# Fitting an antibody to an acidic helical surface

How do you grip a surface crowded with carboxylates? Each one is comfortable in water, and a binder that covers it has to offer something in return. Our site adds a complication, because lysines, arginines and an exposed phenylalanine lie among the acids. It belongs to an NTP pyrophosphohydrolase MazG-like domain-containing protein from Archaeoglobus.

Here is the target: MDYSQLAEKFIKEMYAKYMKRVNKPGNTPQPWYDFPREQLLSRLFEEIEELRGAVDKGDDENLKDELLDVANFCMYLWGKLTYLG

And here is our starting antibody Fv: VH: EVQLQESGPSLVKPSQTLSLTCSVTGDLVDNDRWSWIRKFPGNKLEYMGYINYRGYPFYHPSLKSRISITRDTSKNQHYLQLSSVTTEDTATYYCANREGDYWGEGTLVTVSA VL: DIVLTQSPATLSVTPGDSVSLSCRASQSVMALLHWYQQKSHESPRLLIKYANQRDSGIPSRFSGSGSGTDFTLSINSVETEDFGMYFCQQVYRSLRTFGGGTKLEIK

Co-folded model of the target and the binder:
């Protein structure tokens, strides 16, 4: 499995996690547009602390799930900084 | 509208376990993160811990050995248990969502002999 | 733990006065600080998120400012319904902490 194949699989998991969390009837929020930088940072820091908890417990399934949350908030912040200034 | 309601005993004896229920209406208990906060006599607030979207709890380190936060998705409730209570645990206990937008009414729990 | 020190402990004012409440953090929390109001016999009410963002339905007379360690809640032209306790809360660490509170009371 090369880098591109791994990235494609990871992005699909990230998107599934995003849709599960933000997809509400009638509207789909876009965190990189809709949330201020400070809120995205607070959420990222929280997800990192939850990730540490999964590591400390040796819970690899929860750890994989927390990695997706961390990655999504990284992407939202990066997108806000890149396209919205 | 999301509404939260605490329930449980108002009087607990020292060394017993304090057990409280938060009933959630207007949303599913697995659609948010849920916190327990207490207010001591003298207007001091303490964030006790929360339970995340997957049902994993996170606790204040000073309480870690005595606290349990759990949920029941079939009853749409989440719970606080605090073991080995002392009179210093006398407080008004609140449940809230983690963002702090929704709070229960609070329930006074008195720990006395 | 991140300690939040609120001052003054009590602030006595006449309706119509403008006031500022202080919250000082023991270490930087960036802009990750909330303000709550709690009136007698009520639950806390979220006023200001992330230092300066009013929560939905909060009157424009409430505003927040600051970052790092020094934060201010301002109330422009206090109304009789505003009397009560005000708490800051840091949301920088998952172990959130509250300030000791400021009581806003009628003079």
């Amino acid at each position: 499995m090369d880098y591109s194949q791994l990235a494609e699989k990871f992005i699909k998991e990230m998107y599934a996690k995003y849709m599960k969390r933000v997809n509400k009837p009638g509207n789909t929020p876009q965190p990189w547009y809709d949330f201020p930088r400070e809120q995205l940072l607070s959420r990222l820091f929280e997800e990192i602390e939850e990730l540490r908890g999964a590591v400390d417990k040796g819970d690899d399934e929860n750890l994989k799930d927390e990695l997706l949350d961390v990655a999504n908030f990284c992407m939202y912040l990066w997108g806000k900084l890149t396209y919205l200034g | 509208e999301v509404q939260l309601q605490e329930s449980g005993p108002s009087l607990v004896k020292p060394s017993q376990t304090l057990s409280l229920t938060c009933s959630v209406t207007g949303d599913l208990v697995d659609n948010d993160r849920w916190s327990w906060i207490r207010k001591f006599p003298g207007n001091k607030l303490e964030y006790m811990g929360y339970i995340n979207y997957r049902g994993y709890p996170f606790y204040h380190p000073s309480l870690k050995s005595r606290i349990s936060i759990t949920r029941d998705t079939s009853k749409n409730q989440h719970y606080l248990q605090l073991s080995s209570v002392t009179t210093e645990d006398t407080a008004t206990y609140y449940c809230a969502n983690r963002e702090g937008d929704y709070w229960g009414e609070g329930t006074l729990v008195t720990v006395s002999a | 733990d991140i300690v939040l020190t609120q001052s003054p402990a009590t602030l006595s004012v006449t309706p119509g006065d403008s006031v500022s409440l202080s919250c000082r953090a023991s270490q930087s929390v960036m802009a990750l600080l909330h303000w709550y109001q709690q009136k007698s016999h009520e639950s806390p009410r979220l006023l200001i998120k992330y230092a300066n963002q009013r929560d939905s339905g909060i009157p424009s007379r409430f505003s927040g400012s600051g970052s790092g360690t020094d934060f201010t809640l301002s109330i422009n032209s206090v109304e009789t319904e505003d009397f009560g306790m005000y708490f800051c809360q840091q949301v920088y660490r998952s172990l959130r902490t509250f300030g000791g509170g400021t009581k806003l009371e009628i003079k």

Every structure we discuss is predicted, and every verdict on binding is computed from those structures, not measured.

Antibody residues carry HC for the heavy chain or LC for the light chain, and residues without a prefix belong to the target. Numbering runs sequentially along each chain. We compare each mutant with the parent sequence, meaning the best design so far.

At the outset, HC CDR2 faces E50, N62 and D65, while arginines from both chains pair with E46. The light chain covers the stretch from P36 to E49.

## HC F58H and LC R93Q

This mutant is predicted to behave as a severely compromised binder. In the parent sequence, HC F58 rests against E50, while LC R93, in CDR3, only grazes E49. The mutant cannot be placed reliably on the target, so we have no new contacts to read. A smaller, more polar ring may pack poorly, and losing a positive charge may matter near so many acids, but we cannot separate the two. Neither edit is kept.

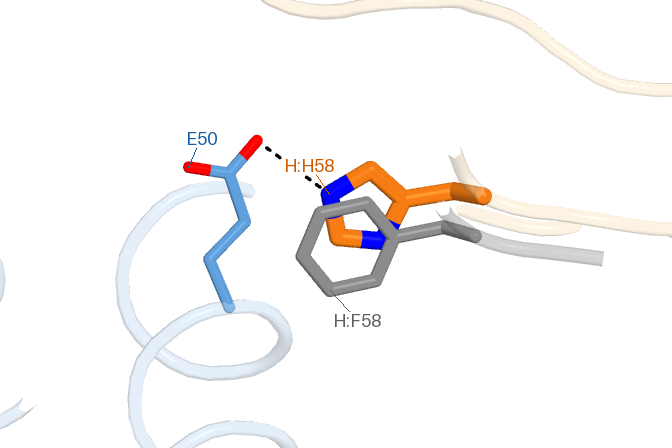
HC F58H beside E50, with the old side chain gray, the new one orange and target residues blue. In every panel, a dashed line is a polar contact in that particular model; the description keeps to bonds found in a majority of the models.

## HC Y56F and LC L95F

The predicted binding outlook here is negative. HC Y56, in CDR2, hydrogen-bonds to D59 and lies against D59 and N62, and LC L95 hardly reaches E49. Phenylalanine removes a hydroxyl at the first position and adds bulk at the second. No trustworthy complex emerges to suggest which matters, and we leave both behind.

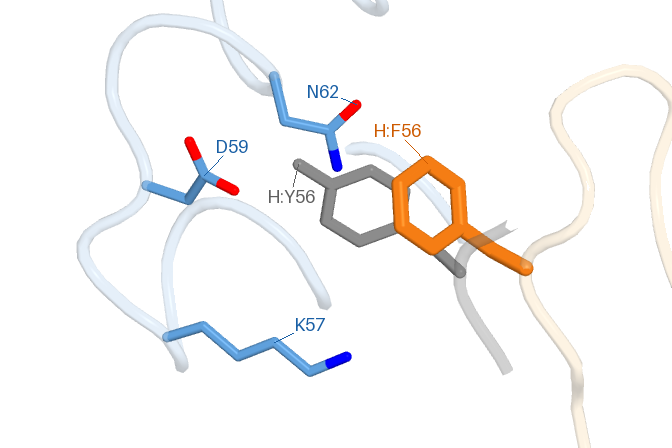
HC Y56F with target residues K57, D59 and N62.

## HC N31S and HC R54K

Binding after these edits is predicted to improve. HC position 31, in CDR1, just brushes K24 before and after. HC R54 had a hydrogen bond to N62 and a salt bridge to D65. Lysine retains those and also pairs with E66, although it comes close to the positive K17. Next door, HC Y53 gains a hydrogen bond to D69.

The compact ammonium group plausibly fits this acidic cluster better, though the paired edit prevents firm credit. Both edits enter the parent sequence.

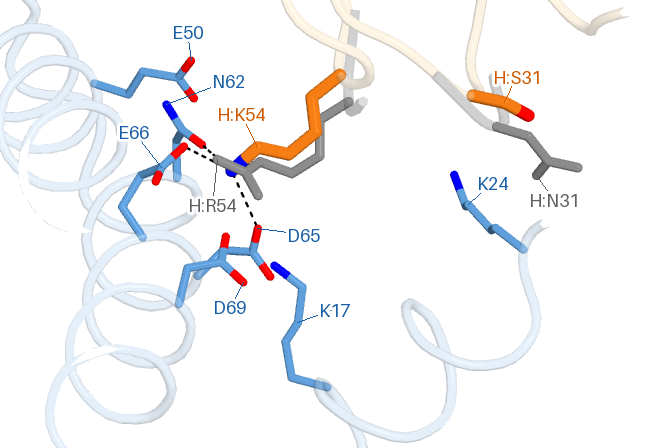
HC R54K and HC N31S with K17, K24, N62, D65, E66 and D69.

## HC Y56T and LC Y50V

With these edits, the predicted affinity falls sharply. HC Y56 was bonded to D59 and resting on N62, while LC Y50, in CDR2, lay across E38 and Q39. The mutant has no dependable binding geometry. Short, branched side chains may be unable to cover the same ground, but either edit could be mainly responsible. We discard both.

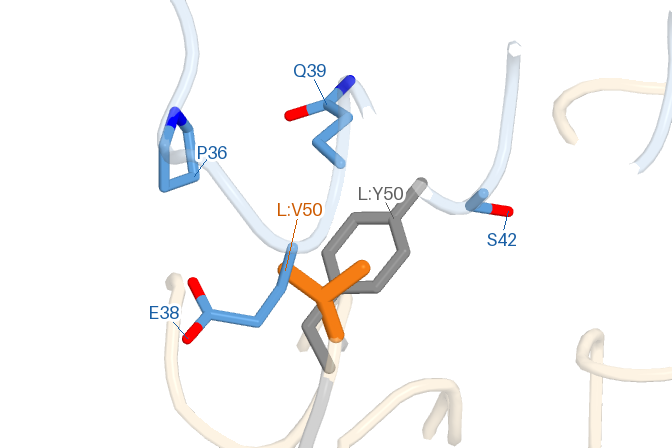
LC Y50V with P36, E38, Q39 and S42.

## HC S31T and LC Y50F

In the model, this mutant behaves much like the parent sequence. HC T31 settles against K24, which serine only brushed. LC F50 keeps the contacts with E38 and Q39 and also meets S42. That suggests the ring does the useful work here and the hydroxyl is dispensable. With no clear gain, the parent sequence stands.

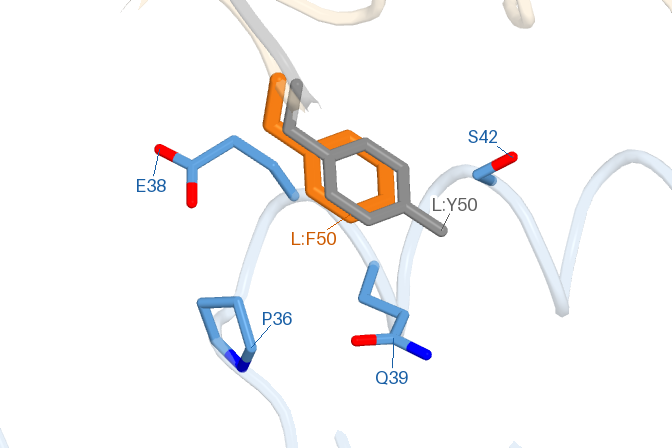
LC Y50F with P36, E38, Q39 and S42.

## HC N52D and LC L32R

The computed outlook for this pair is strongly negative. HC N52, in CDR2, hydrogen-bonds to E50, and LC L32, in CDR1, nestles against E38, S42 and F45. We get no credible placement of the mutant. Chemistry offers two suspects: aspartate faces an acid with another acid, and arginine puts a long, charged group where leucine fitted. Neither goes forward.

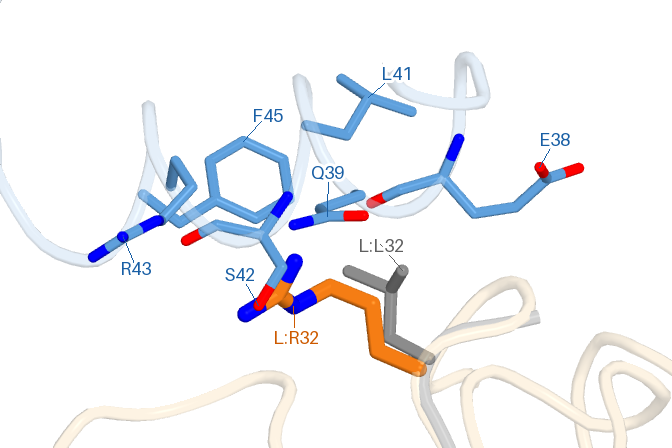
LC L32R, overlaid on the parent sequence's pose, with E38, L41, S42, R43 and F45.

## HC F58Y

Modelled binding after HC F58Y is improved, and this time we can credit a single edit. The ring lies against E50 before and after, while HC R98, in CDR3, gains a hydrogen bond to S42. Tyrosine preserves the six-membered ring and adds a hydroxyl that may suit the polar surroundings, although its own contacts do not explain the gain. We keep it.

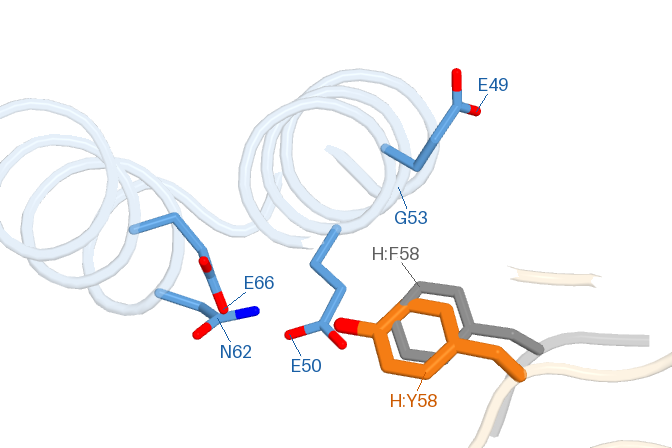
HC F58Y with E49, E50, G53, N62 and E66.

## HC P57A and LC Y92I

With this pair, the expected affinity rises. HC position 57 stays at the fringe of the target's K57, and LC I92, in CDR3, sits against F45 as tyrosine did. So the contacts give no clear explanation. Alanine might let HC CDR2 relax, or isoleucine might fit the phenyl ring more snugly. Both edits are carried forward.

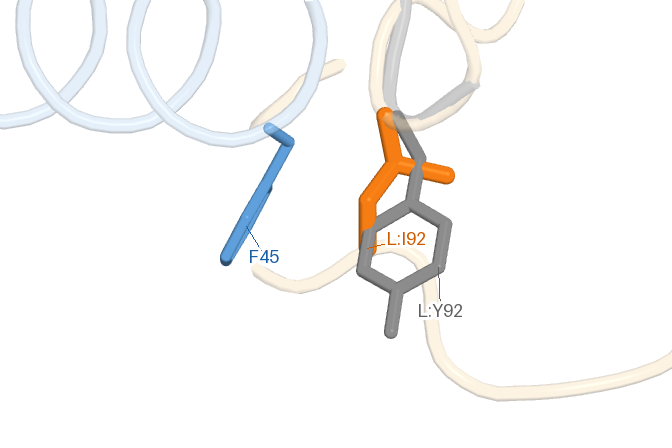
LC Y92I beside the target's F45.

## HC Y53T and LC S94A

This mutant is predicted to bind about as well as the parent sequence. HC T53 gives up tyrosine's hydrogen bonds to K17 and D69 and scarcely reaches R21. LC A94 loses the side-chain bond to E49 but retains the backbone bond and the packing against E46 and E49.

Meanwhile, HC K54 picks up D69, and HC R33 meets R43 as HC R98 withdraws from S42 and R43. These shifts may offset the losses. We adopt neither edit here.

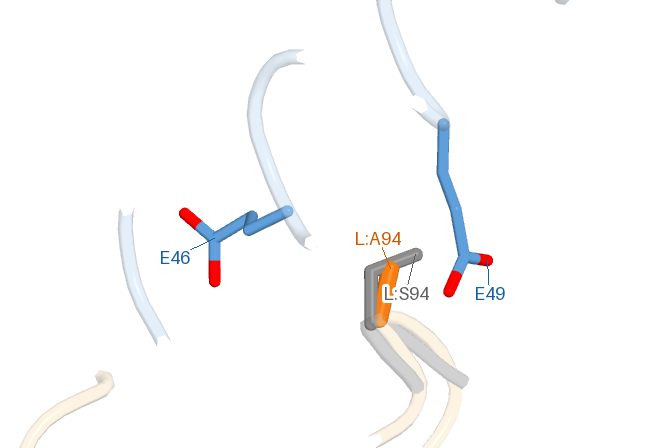
LC S94A with E46 and E49.

## HC R33Y and HC N52S

The modelled outlook is very poor. HC R33, in CDR1, forms salt bridges with E46, E47 and E50 despite the nearby R21 and R43, and HC N52 bonds to E50. The mutant finds no convincing orientation. Tyrosine cannot supply the charge, and serine may be too short to replace the amide, so either could undermine the centre of the interface. Both are dropped.

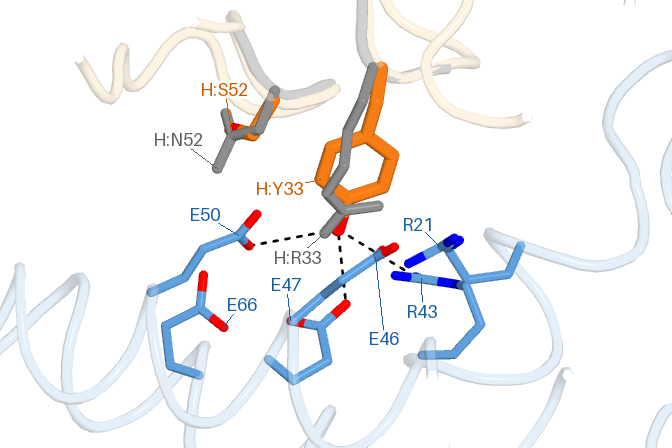
HC R33Y and HC N52S with R21, R43, E46, E47 and E50.

## HC Y53T and HC R98Q

Binding after these edits is computed to be stronger. HC T53 has no persistent contact, and HC K54 again takes up D69. HC R98 had paired with E46 and bonded to S42, but it also pressed against the positive R43. Glutamine simply hydrogen-bonds to E46. Around it, HC Y50 gains packing on E46, while HC R33 moves against R43 and loses its bridges to E47 and E50.

Because HC Y53T appeared earlier in a neutral pair, HC R98Q is the likelier contributor, perhaps by relieving repulsion, though it is never tested alone. Both join the parent sequence.

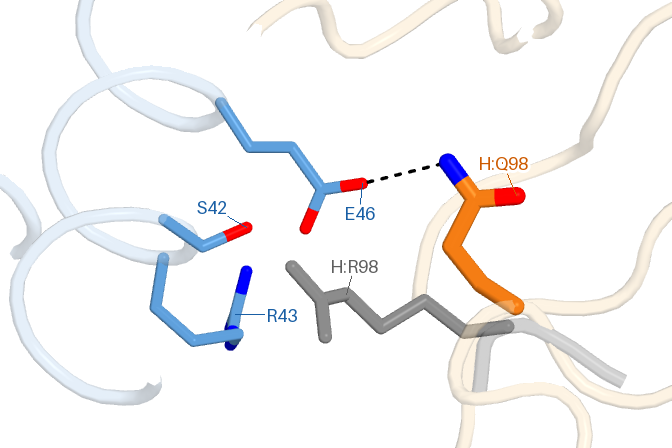
HC R98Q with S42, R43 and E46.

## LC Y50R and LC V91I

With these edits, the computed affinity drops steeply. LC R50 still lies along E38 and Q39, but it loses P36 and forms no salt bridge. LC I91, in CDR3, loses the backbone hydrogen bond that valine made to S42. Heavy-chain contacts shift too, with HC K54 releasing N62. Losing the flat ring or crowding the loop may alter how the whole Fv sits. We keep neither.

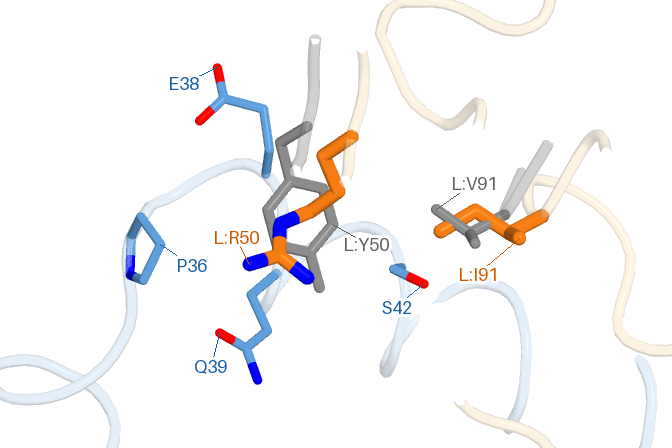
LC Y50R and LC V91I with P36, E38, Q39 and S42.

## HC Y50F and LC I92Y

This mutant is modelled as a weaker binder. HC F50, in CDR2, still touches E46 but loses both the hydrogen bond and the packing with E50. LC Y92 remains against F45, while LC S94 loses its packing on E49. The missing hydroxyl is a tempting explanation, but we have also reversed part of an earlier favorable pair. The parent sequence is unchanged.

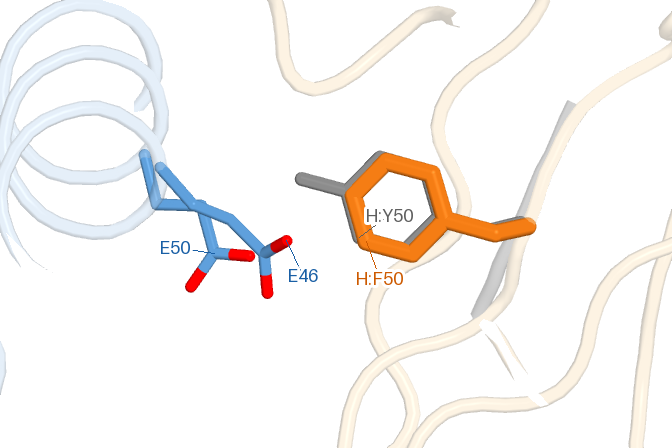
HC Y50F with E46 and E50.

## HC N52L and HC E99S

The predicted outlook for this mutant is decidedly negative. HC N52 was bonded to E50, whereas HC E99, in CDR3, only skirted Q39 and R43. The new complex is too uncertain to interpret. Leucine is close to asparagine in size but cannot donate a side-chain hydrogen bond, which makes it the more obvious suspect without clearing the other edit. We set both aside.

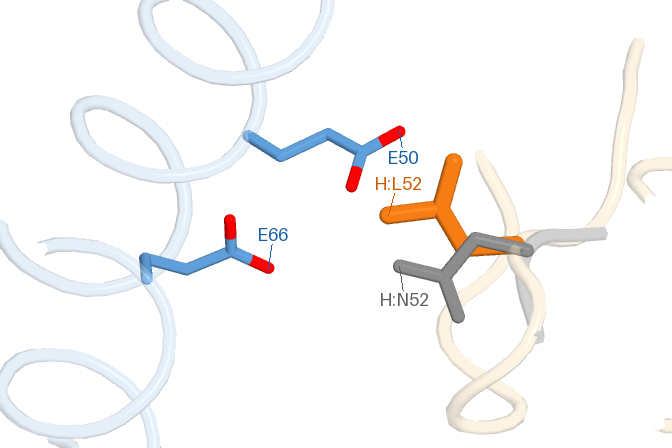
HC N52L, overlaid on the parent sequence's pose, with E50 and E66.

## HC S31K and HC N52D

Binding after this pair is expected to be greatly reduced. HC K31 trades contact with K24 for a hydrogen bond to the backbone of K20. HC D52 stays against E50 but loses its hydrogen bond and brings a negative charge close to E50 and E66. A new salt bridge from LC R93 to E49 does not rescue the mutant. Both mutants containing HC N52D fare badly, consistent with repulsion, and neither edit is retained.

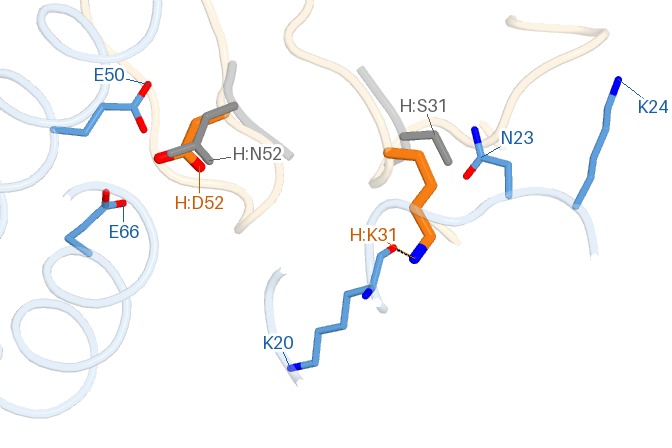
HC N52D and HC S31K with K20, K24, E50 and E66.

## HC N52Y

With HC N52Y alone, the predicted affinity falls a long way. Tyrosine lies against E50 and E66 and hydrogen-bonds to N62 and E66, which sounds attractive. But asparagine's bond to E50 is gone, HC K54 loses N62, and HC Y50 comes away from E46. We can infer that a small, well-placed donor is worth more here than a large group that disturbs its neighbors. Asparagine stays.

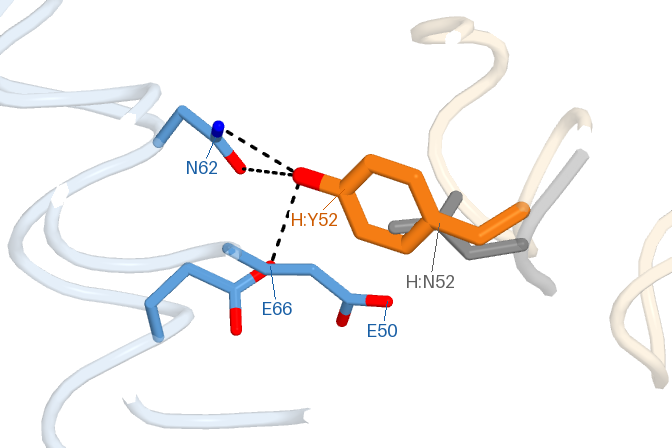
HC N52Y with E50, N62 and E66.

## HC K54Y and HC Y56V

This mutant comes out as roughly equivalent to the parent sequence in predicted binding. HC Y54 gives up lysine's salt bridges to D65, E66 and D69. Instead it rests against D65 and D69 and hydrogen-bonds to D69 and K17, turning a like-charged neighbor into a partner. HC V56 loses the D59 bond and only skims K57 and N62. Gains and losses may cancel, and we retain the parent sequence.

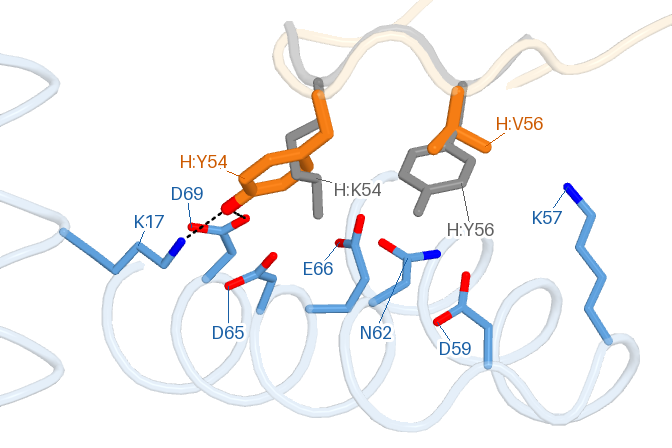
HC K54Y and HC Y56V with K17, D59, N62, D65, E66 and D69.

## What this target asks of a binder

The best design carries HC N31S, Y53T, R54K, P57A, F58Y and R98Q, together with LC Y92I. It is predicted to bind far better than the starting Fv, and its interface is modelled with confidence.

Here is its sequence: VH: EVQLQESGPSLVKPSQTLSLTCSVTGDLVDSDRWSWIRKFPGNKLEYMGYINTKGYAYYHPSLKSRISITRDTSKNQHYLQLSSVTTEDTATYYCANQEGDYWGEGTLVTVSA VL: DIVLTQSPATLSVTPGDSVSLSCRASQSVMALLHWYQQKSHESPRLLIKYANQRDSGIPSRFSGSGSGTDFTLSINSVETEDFGMYFCQQVIRSLRTFGGGTKLEIK

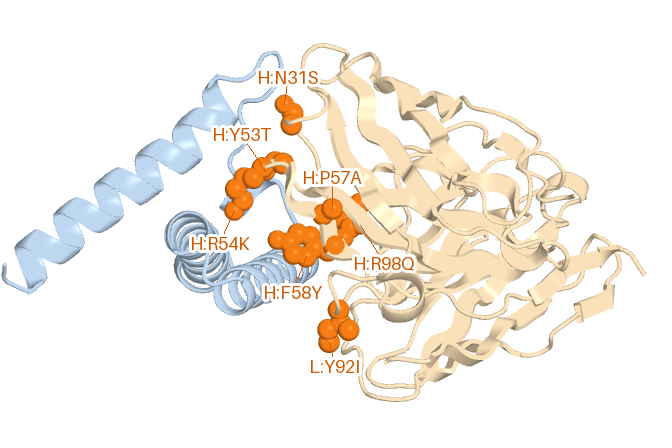
The whole final complex, with the target pale blue, the binder pale orange and side chains that differ from the start as orange spheres.

At the centre, the predictions favor well-placed hydrogen-bond donors: HC N52 and HC Y50 toward E50, with HC Y58 packed alongside. For E46, they favor positive HC R33 accompanied by neutral HC Q98, which probably sits more easily near R43 than arginine does.

Toward D65, E66 and D69, they favor lysine at HC position 54, though tyrosine does about as well when paired with HC V56. On the light chain, they favor an aromatic ring at LC position 50, hydrophobic LC M30, LC L32 and LC I92 around F45, and backbone bonds from LC V91 to S42 and from LC S94 to E49.

The clearest predicted liability is replacing HC N52, since every mutant that does so fares much worse. Paired edits also caution against removing the charge at HC R33, the hydroxyl at HC Y50 or the ring at LC Y50. Acidic as this surface is, the predictions favor positive charge only where it fits among carboxylates, with neutral donors and close packing elsewhere.